# A nanobody interface with enterobactin synthase component D

The starting design is a nanobody that rests its CDR2 and CDR3 loops against a largely helical, acid-rich surface of enterobactin synthase component D from Hyphomicrobiales. All structures and binding effects described here are computed, not measured.

Target sequence: MSLLATLFEPGVGVATADPSRPAASLYPAEEAFVSHAVEQRRREFAIGRDCARMAMRTLGIPAQAVPAGGDRAPIWPDGIVGSISHCDGLCGAVVARRAHGFRSLGLDIEPASPLDDDLMDAICTGQEIDWLEALPACQSGLMARAIFSAKETVYKTQYPLSGQLIDFHAVSIRLDMAAARFAATFHVNASPFRVDEQLQGRFAIDAGFIVTAMALKSVQAKTARQEFTTWA

Starting nanobody: EVQLVESGGGLVQPGGSLRLSCTTSTSSFSLYNMGWYRQAPGKQRELVASITTSGRTNYADSMKGRFTISRDNARNTVFLEMNNLTTEDTAVYYCNARRPVFSFGLEEYWGQGTQVTVSS

Co-folded model of the target and the binder:
Amino acid sequence: MSLLATLFEPGVGVATADPSRPAASLYPAEEAFVSHAVEQRRREFAIGRDCARMAMRTLGIPAQAVPAGGDRAPIWPDGIVGSISHCDGLCGAVVARRAHGFRSLGLDIEPASPLDDDLMDAICTGQEIDWLEALPACQSGLMARAIFSAKETVYKTQYPLSGQLIDFHAVSIRLDMAAARFAATFHVNASPFRVDEQLQGRFAIDAGFIVTAMALKSVQAKTARQEFTTWA
Amino acid sequence: EVQLVESGGGLVQPGGSLRLSCTTSTSSFSLYNMGWYRQAPGKQRELVASITTSGRTNYADSMKGRFTISRDNARNTVFLEMNNLTTEDTAVYYCNARRPVFSFGLEEYWGQGTQVTVSS
Repeated sequence: MSLLATLFEPGVGVATADPSRPAASLYPAEEAFVSHAVEQRRREFAIGRDCARMAMRTLGIPAQAVPAGGDRAPIWPDGIVGSISHCDGLCGAVVARRAHGFRSLGLDIEPASPLDDDLMDAICTGQEIDWLEALPACQSGLMARAIFSAKETVYKTQYPLSGQLIDFHAVSIRLDMAAARFAATFHVNASPFRVDEQLQGRFAIDAGFIVTAMALKSVQAKTARQEFTTWA
Repeated sequence: EVQLVESGGGLVQPGGSLRLSCTTSTSSFSLYNMGWYRQAPGKQRELVASITTSGRTNYADSMKGRFTISRDNARNTVFLEMNNLTTEDTAVYYCNARRPVFSFGLEEYWGQGTQVTVSS
């Protein structure tokens, strides 16, 4: 069972790939994004698009181009939402149909290694640093990387809906290690998301990777705040 | 685009002192980790000192006690105070600015460098 498959509910198409394998040729619409890129960046892009097409196939979606926009975000087929992520050793993609109630998906894959200490202040809020400092020293760097990954996933989830280029301190993360879940709290308005709004996600640390995941669904609740309605 | 302009380099006698400064045009200076690197002829560029957005400092072992990095966010400037210089400190000194950016990795900029020469 893939590490990604355990983090998403049924109805989400999931695929992983070994980024060391040859990638298929890009579609012409995809080629424009990497026409001047160095070979490694071109290869990473192609492998990511192969993953996206494999994930789409699991939902019966025909293979087609997934270009990058001027903002570097994937342009999914009509009615499809998704996210692509890779690191050394693992590439992954997730997709879902908007008609099945999915508003957005976020996915981030990181090496399971400590966050560089010099990045801590730029990424983590004071409250997150306080939490990290209360952990055993052998765990704090890895958990900081998990917070970073969760923030990447929140960014990828919110951006298709808000169009906002929020920074790392615009969101704070609380990890629940026992439940393998995280809560993300907004500290800025990024319409449709409001200050103090919380989103829920899942994470796993296994096989040398950290994976964070979020699926935002349509909600028919009295409030837009997450309490228990759209997440497994 | 961020431009970094170093100043304060020059010729100094062994045992002397210099203060390097690096000024940036960006109003976002407070968001960047700043650093000083150096490269002597025939050697690889090496870290001298760095300072985070919150003011935490890090020094290469050979520079501890002699060099001090500091930043002035109001003036968009980072400083390197170098004391008790030896001929082994002769190098081009480079200012560096970096910050993490969502889904883009790391923004990083380098200055053109300023020459420091320590000789009698």

Numbering runs sequentially along each chain and follows no antibody scheme. In CDR2, T52 and S54 hydrogen-bond to target D121, while R56 forms salt bridges with target D117 and D121. In CDR3, P100 lies against target A122, I123 and F168, F102 sits among target K151, E152, Y155 and I166 to F168, and the S103 backbone bonds to target E152. Each variant is compared with its parent sequence, the best design up to that point.

## The D121 helix and the surface around F168

The predicted binding call for T52R/S54N/P100V/V101I is a large loss. The changes replace hydrogen-bond partners of target D121 and the proline beside target F168. No reliable pose emerges, so the damage cannot be traced to one change.

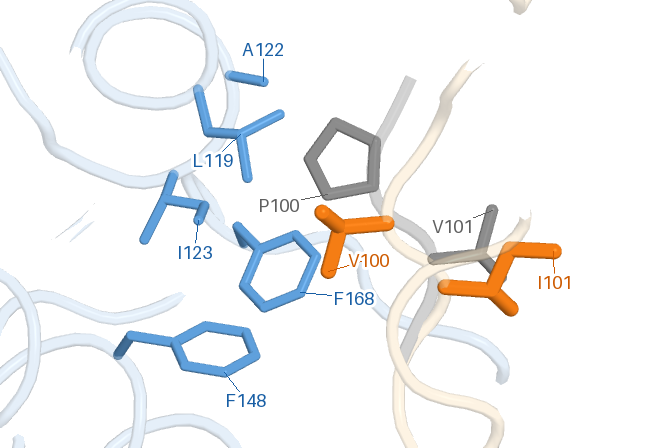
P100V/V101I near target A122, I123 and F168, with old side chains in gray, new ones in orange and target residues in blue. Throughout, dashed lines are the polar contacts of just the one model drawn; only those that persist from model to model count as bonds in the text.

T52S/R98A/V101M/F102D pushes predicted binding downward. The variant cannot be placed with confidence. F102D plausibly contributes by putting a carboxylate where a ring lay beside target E152 and D167, although the other changes may share responsibility.

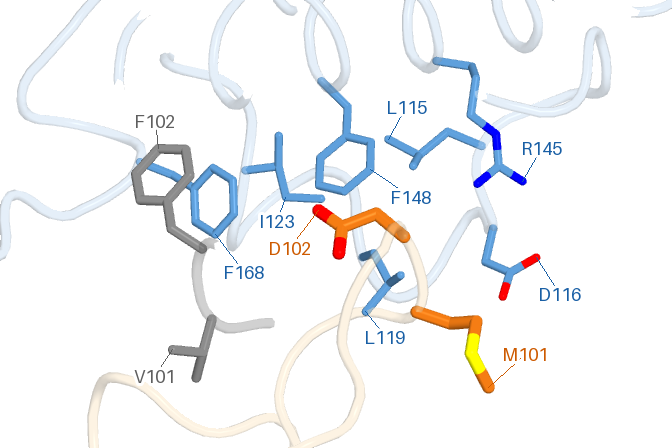
F102D/V101M laid onto the parent's pose, near target L119, I123, F148 and F168.

With S54R/F102M, modelled binding improves over the parent sequence. R54 gives up the serine's hydrogen bond to target D121 but lies along that residue and reaches target I129. The flexible M102 keeps the ring's contacts with target K151, Y155, D167 and F168, and binder S103 now meets target Y155. Either change could supply the benefit, and both are carried forward.

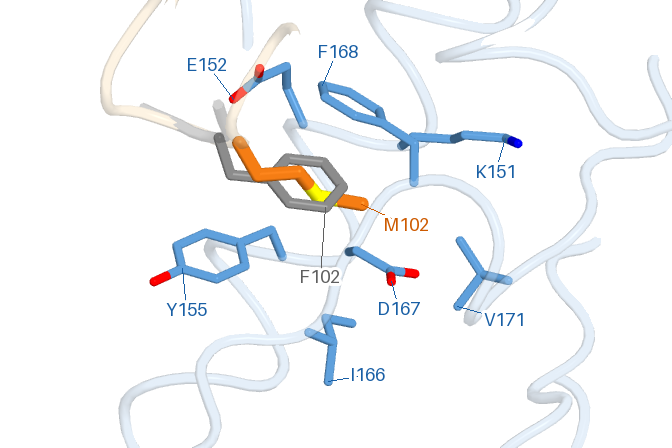
F102M among target K151, Y155, D167 and F168.

The computed result for N58D/S103N is a loss of binding. Binder position 58 has no lasting contact before or after. N103 keeps the backbone bond to target E152 but loses the serine's additional hydrogen bond to it. The pose shifts, so that target D121 exchanges its bonds with binder T52 and R56 for bonds with T53 and R54, while binder R99 pairs with target D167. These new interactions apparently fail to repay those lost.

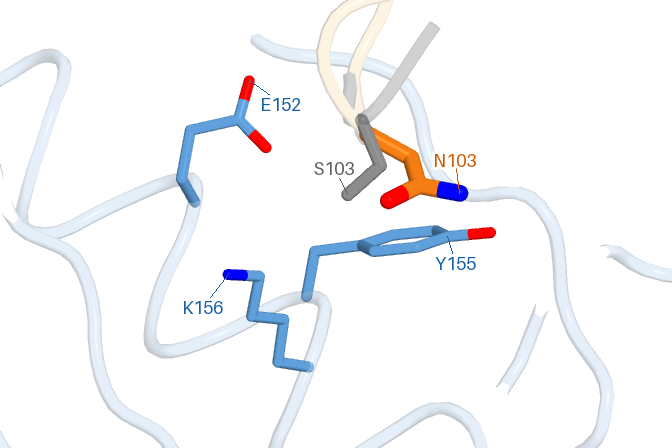
S103N beside target E152, Y155 and K156.

R54V/V101I drives predicted binding sharply downward and leaves no dependable pose. Valine lacks the reach and charge of the arginine that lay against target D121 and I129. That is a likely cause, though enlarging binder V101, which only grazes target F168, may also matter.

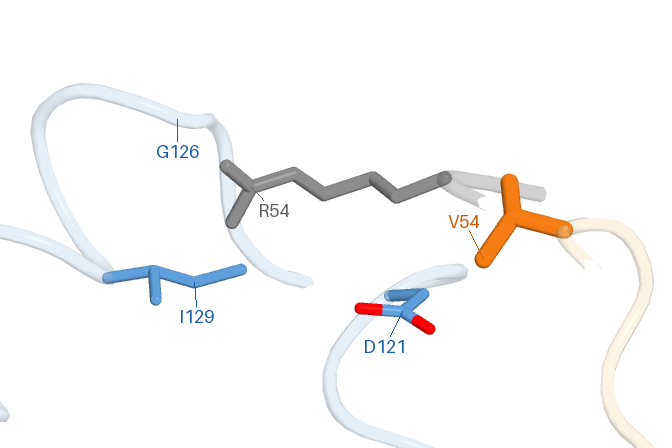
R54V near target D121, G126 and I129.

## The acidic strand and the D167 loop

With N58D/S103N/F104K/E107L, predicted binding improves over the parent sequence. Whereas F104 leaned on target R72, K104 forms salt bridges with target D108 and E110, hydrogen-bonds to the target I109 backbone, and bonds through its own backbone to target E152. The pose shifts, bringing binder T53 to target D121 in place of T52 and pairing binder R54 with target D117 and D121.

Since N58D/S103N alone was unfavorable, the gain depends on adding F104K/E107L. Lysine is the likelier source, because it complements the acidic strand while binder position 107 makes no steady contact. All four changes are carried forward.

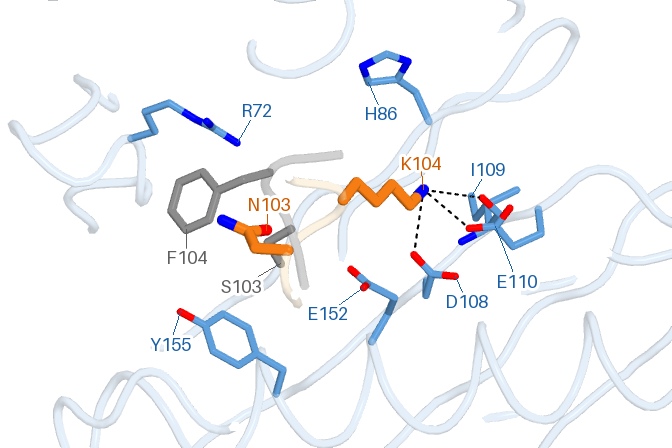
F104K/S103N with target R72, D108, E110, E152 and Y155.

The binding prediction for R56H/R99H is a large loss. Binder R56 has no stable partner in the parent, but R99 forms a salt bridge with target D167, which a shorter, mostly neutral histidine would struggle to keep. Without a trustworthy pose, this remains an inference.

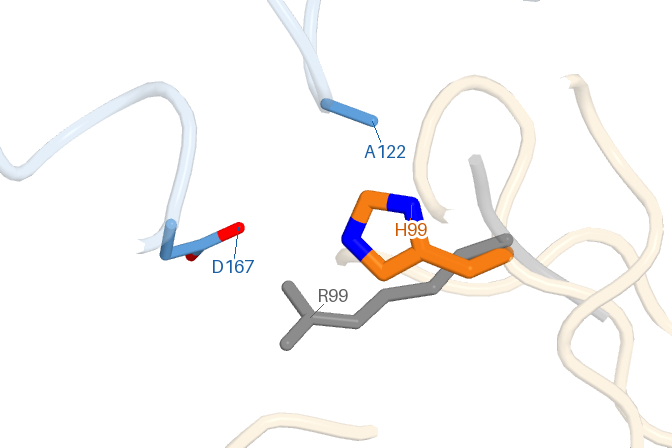
R99H laid onto the parent's pose, near target A122 and D167.

R99S/P100D sends modelled binding steeply downward, and no convincing pose is found. The variant removes the arginine paired with target D167 and puts a charge where proline lay against target L119, A122 and F168. Burying aspartate on a nonpolar patch is probably costly, and losing proline may loosen the loop.

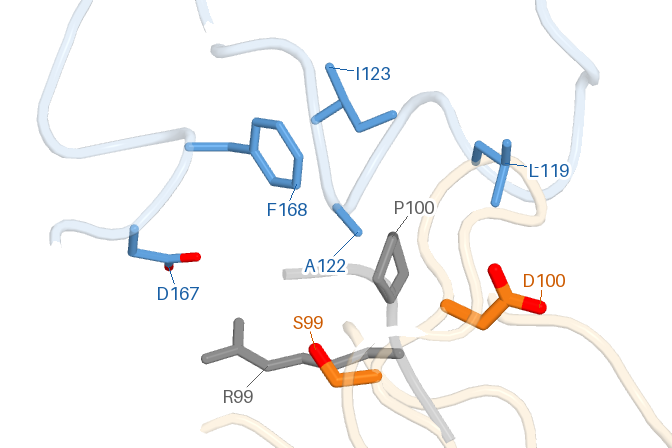
P100D/R99S laid onto the parent's pose, near target L119, A122, D167 and F168.

With N103G/K104R, predicted binding deteriorates relative to the parent sequence. G103 keeps the backbone bond to target E152 but has no side chain to lay against target Y155. R104 leaves the acidic strand and settles by target R72, a like charge. In the shifted pose, binder R98 gains salt bridges to target D116 and D118, but binder T53 and R54 lose their polar links to the helix.

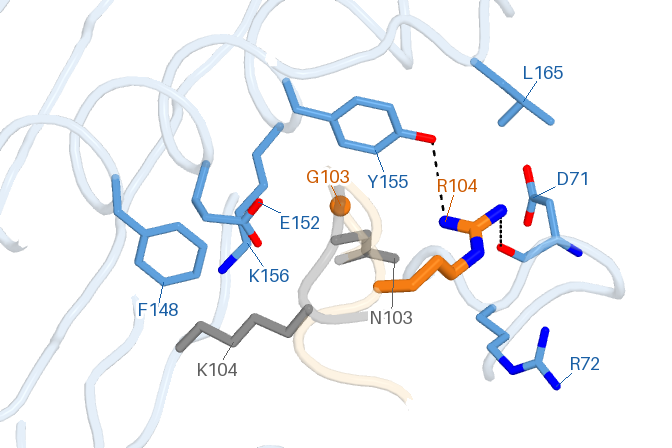
K104R/N103G near target R72, E152 and Y155.

The computed call for N103S/K104R is a loss. Here R104 retains the salt bridges to target D108 and E110, and S103 still touches target Y155. However, neither keeps its backbone bond to target E152, and binder M102 parts from target I166. Matching the strand's charge therefore seems insufficient unless the loop is also well seated.

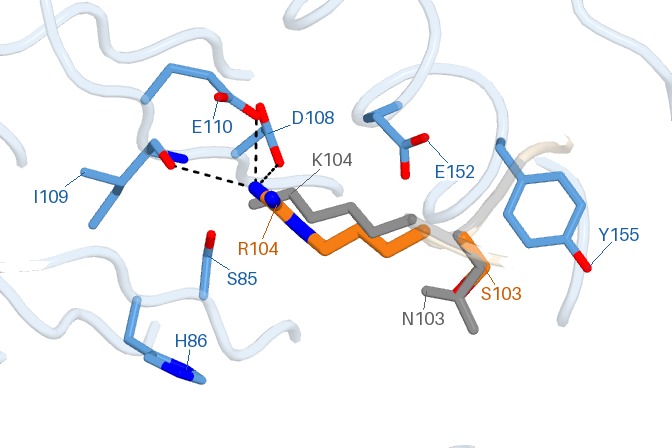
K104R/N103S beside target D108, E110, E152 and Y155.

## CDR2 and the pocket beside Y155

T52N/T53R/R99T/N103W pushes expected binding far downward. It replaces the residues touching target D118 and D121, removes the salt bridge to target D167, and adds a bulky ring near target Y155. With no secure pose, these effects cannot be separated.

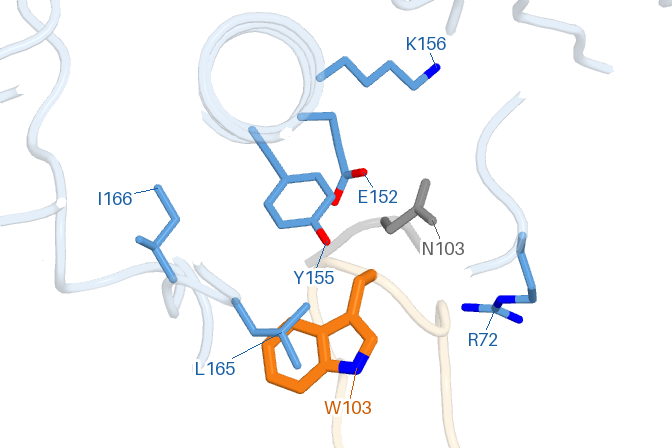
N103W near target E152, Y155, K156 and I166.

With R56S/M102T, modelled binding falls below that of the parent sequence. Neither residue at binder position 56 holds a steady contact. T102 still meets target Y155, D167 and F168 and adds a hydrogen bond to the target I166 backbone, but loses methionine's packing against target K151 and I166. The pocket appears to prefer a longer, nonpolar side chain.

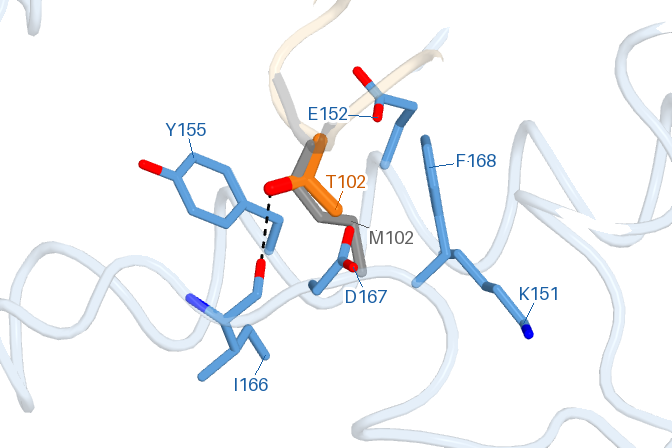
M102T among target K151, Y155, I166 and F168.

The predicted outcome for T53R/R56Y/R99L/P100S is a large loss, with no reliable placement. The threonine bonded to target D121, the arginine paired with target D167 and the proline on the nonpolar patch all disappear together, so no single change can be blamed.

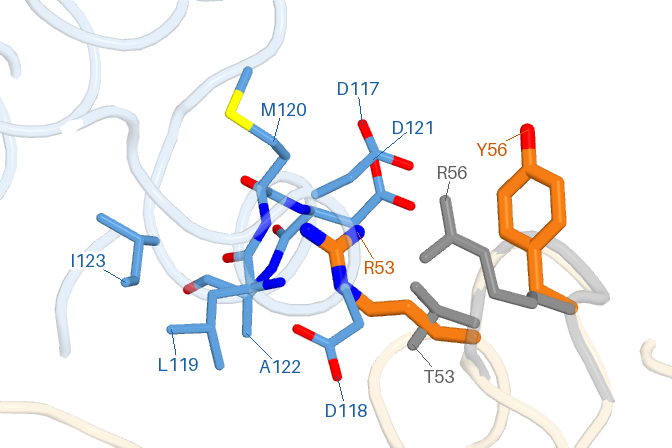
T53R/R56Y laid onto the parent's pose, along target D117 to I123.

T52K/M102F moves computed binding downward. K52 touches target D118 as threonine did, and F102 keeps all of methionine's partners while adding target E152. The contacts do not explain the decline.

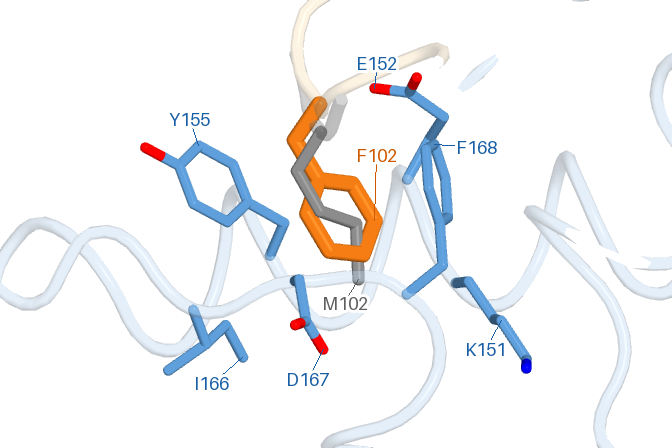
M102F among target K151, E152, Y155 and F168.

## The CDR3 tip between E110 and F148

With K104H/L106T, predicted binding improves over the parent sequence. H104 replaces the salt bridges to target D108 and E110 with hydrogen bonds, keeps the backbone bond to target E152, and rests against target F148 and E152. Binder N33 also regains a starting hydrogen bond to the target D118 backbone. Histidine may suit this site by combining polar atoms with a flat packing surface. Binder position 106 has no lasting contact, but an indirect contribution is possible. Both changes are carried forward.

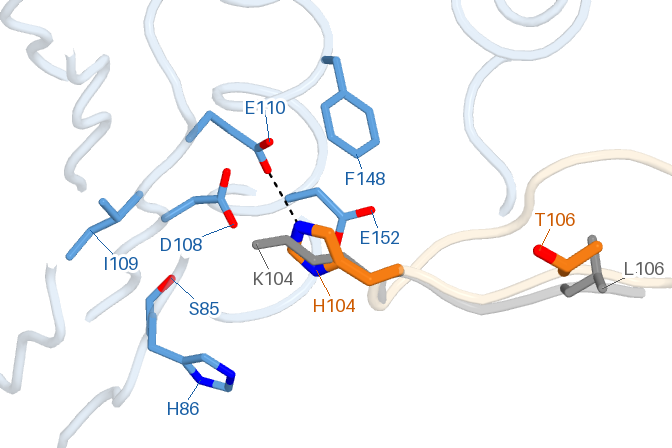
K104H/L106T with target D108, E110, F148 and E152.

The predicted binding call for R54S/M102F/N103S/H104R is a large loss. S54 hydrogen-bonds to target D121 but cannot replace arginine's salt bridges, and binder T53 loses its bond to that aspartate. R104 pairs with target D108 and bonds to target S85, H86 and I109, but gives up target E110, F148 and E152. F102 still fills its pocket, while S103 leaves target Y155. Weakening both loops at once probably accounts for the size of the loss.

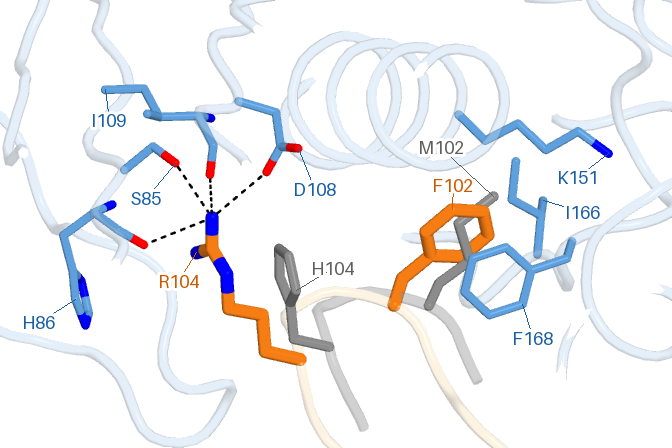
M102F/H104R near target S85, D108, K151 and F168.

## The interface as a whole

The best design overall carries S54R/N58D/F102M/S103N/F104H/L106T/E107L. It is predicted to bind far better than the starting nanobody, and its interface is modelled with confidence.

Final nanobody: EVQLVESGGGLVQPGGSLRLSCTTSTSSFSLYNMGWYRQAPGKQRELVASITTRGRTDYADSMKGRFTISRDNARNTVFLEMNNLTTEDTAVYYCNARRPVMNHGTLEYWGQGTQVTVSS

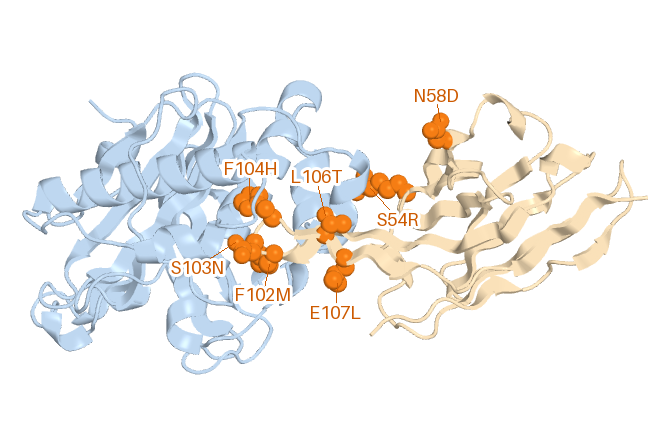
The whole final complex, with the target in pale blue, the binder in pale orange and side chains that differ from the start as orange spheres.

The predictions favor a binder that meets the target's acidic groups while covering the nonpolar surface around target F168. In CDR2, they favor a small hydrogen-bonding residue, T53, and a long cation, R54, facing target D117 and D121. In CDR3, they favor R99 opposite target D167, P100 on the nonpolar patch, and a long, flexible M102 beside target Y155. At the tip, they favor N103 and H104 with their backbones bonded to target E152, and histidine, or less strongly lysine, directed at target D108 and E110.

The same predictions argue against shortening binder position 54, placing aspartate at 100, or using a short polar residue at 102. Every variant that replaces binder R99 or P100, or puts arginine at 104, fares worse. Because the changes always come in combinations, these preferences are inferred from recurring patterns and are not isolated effects.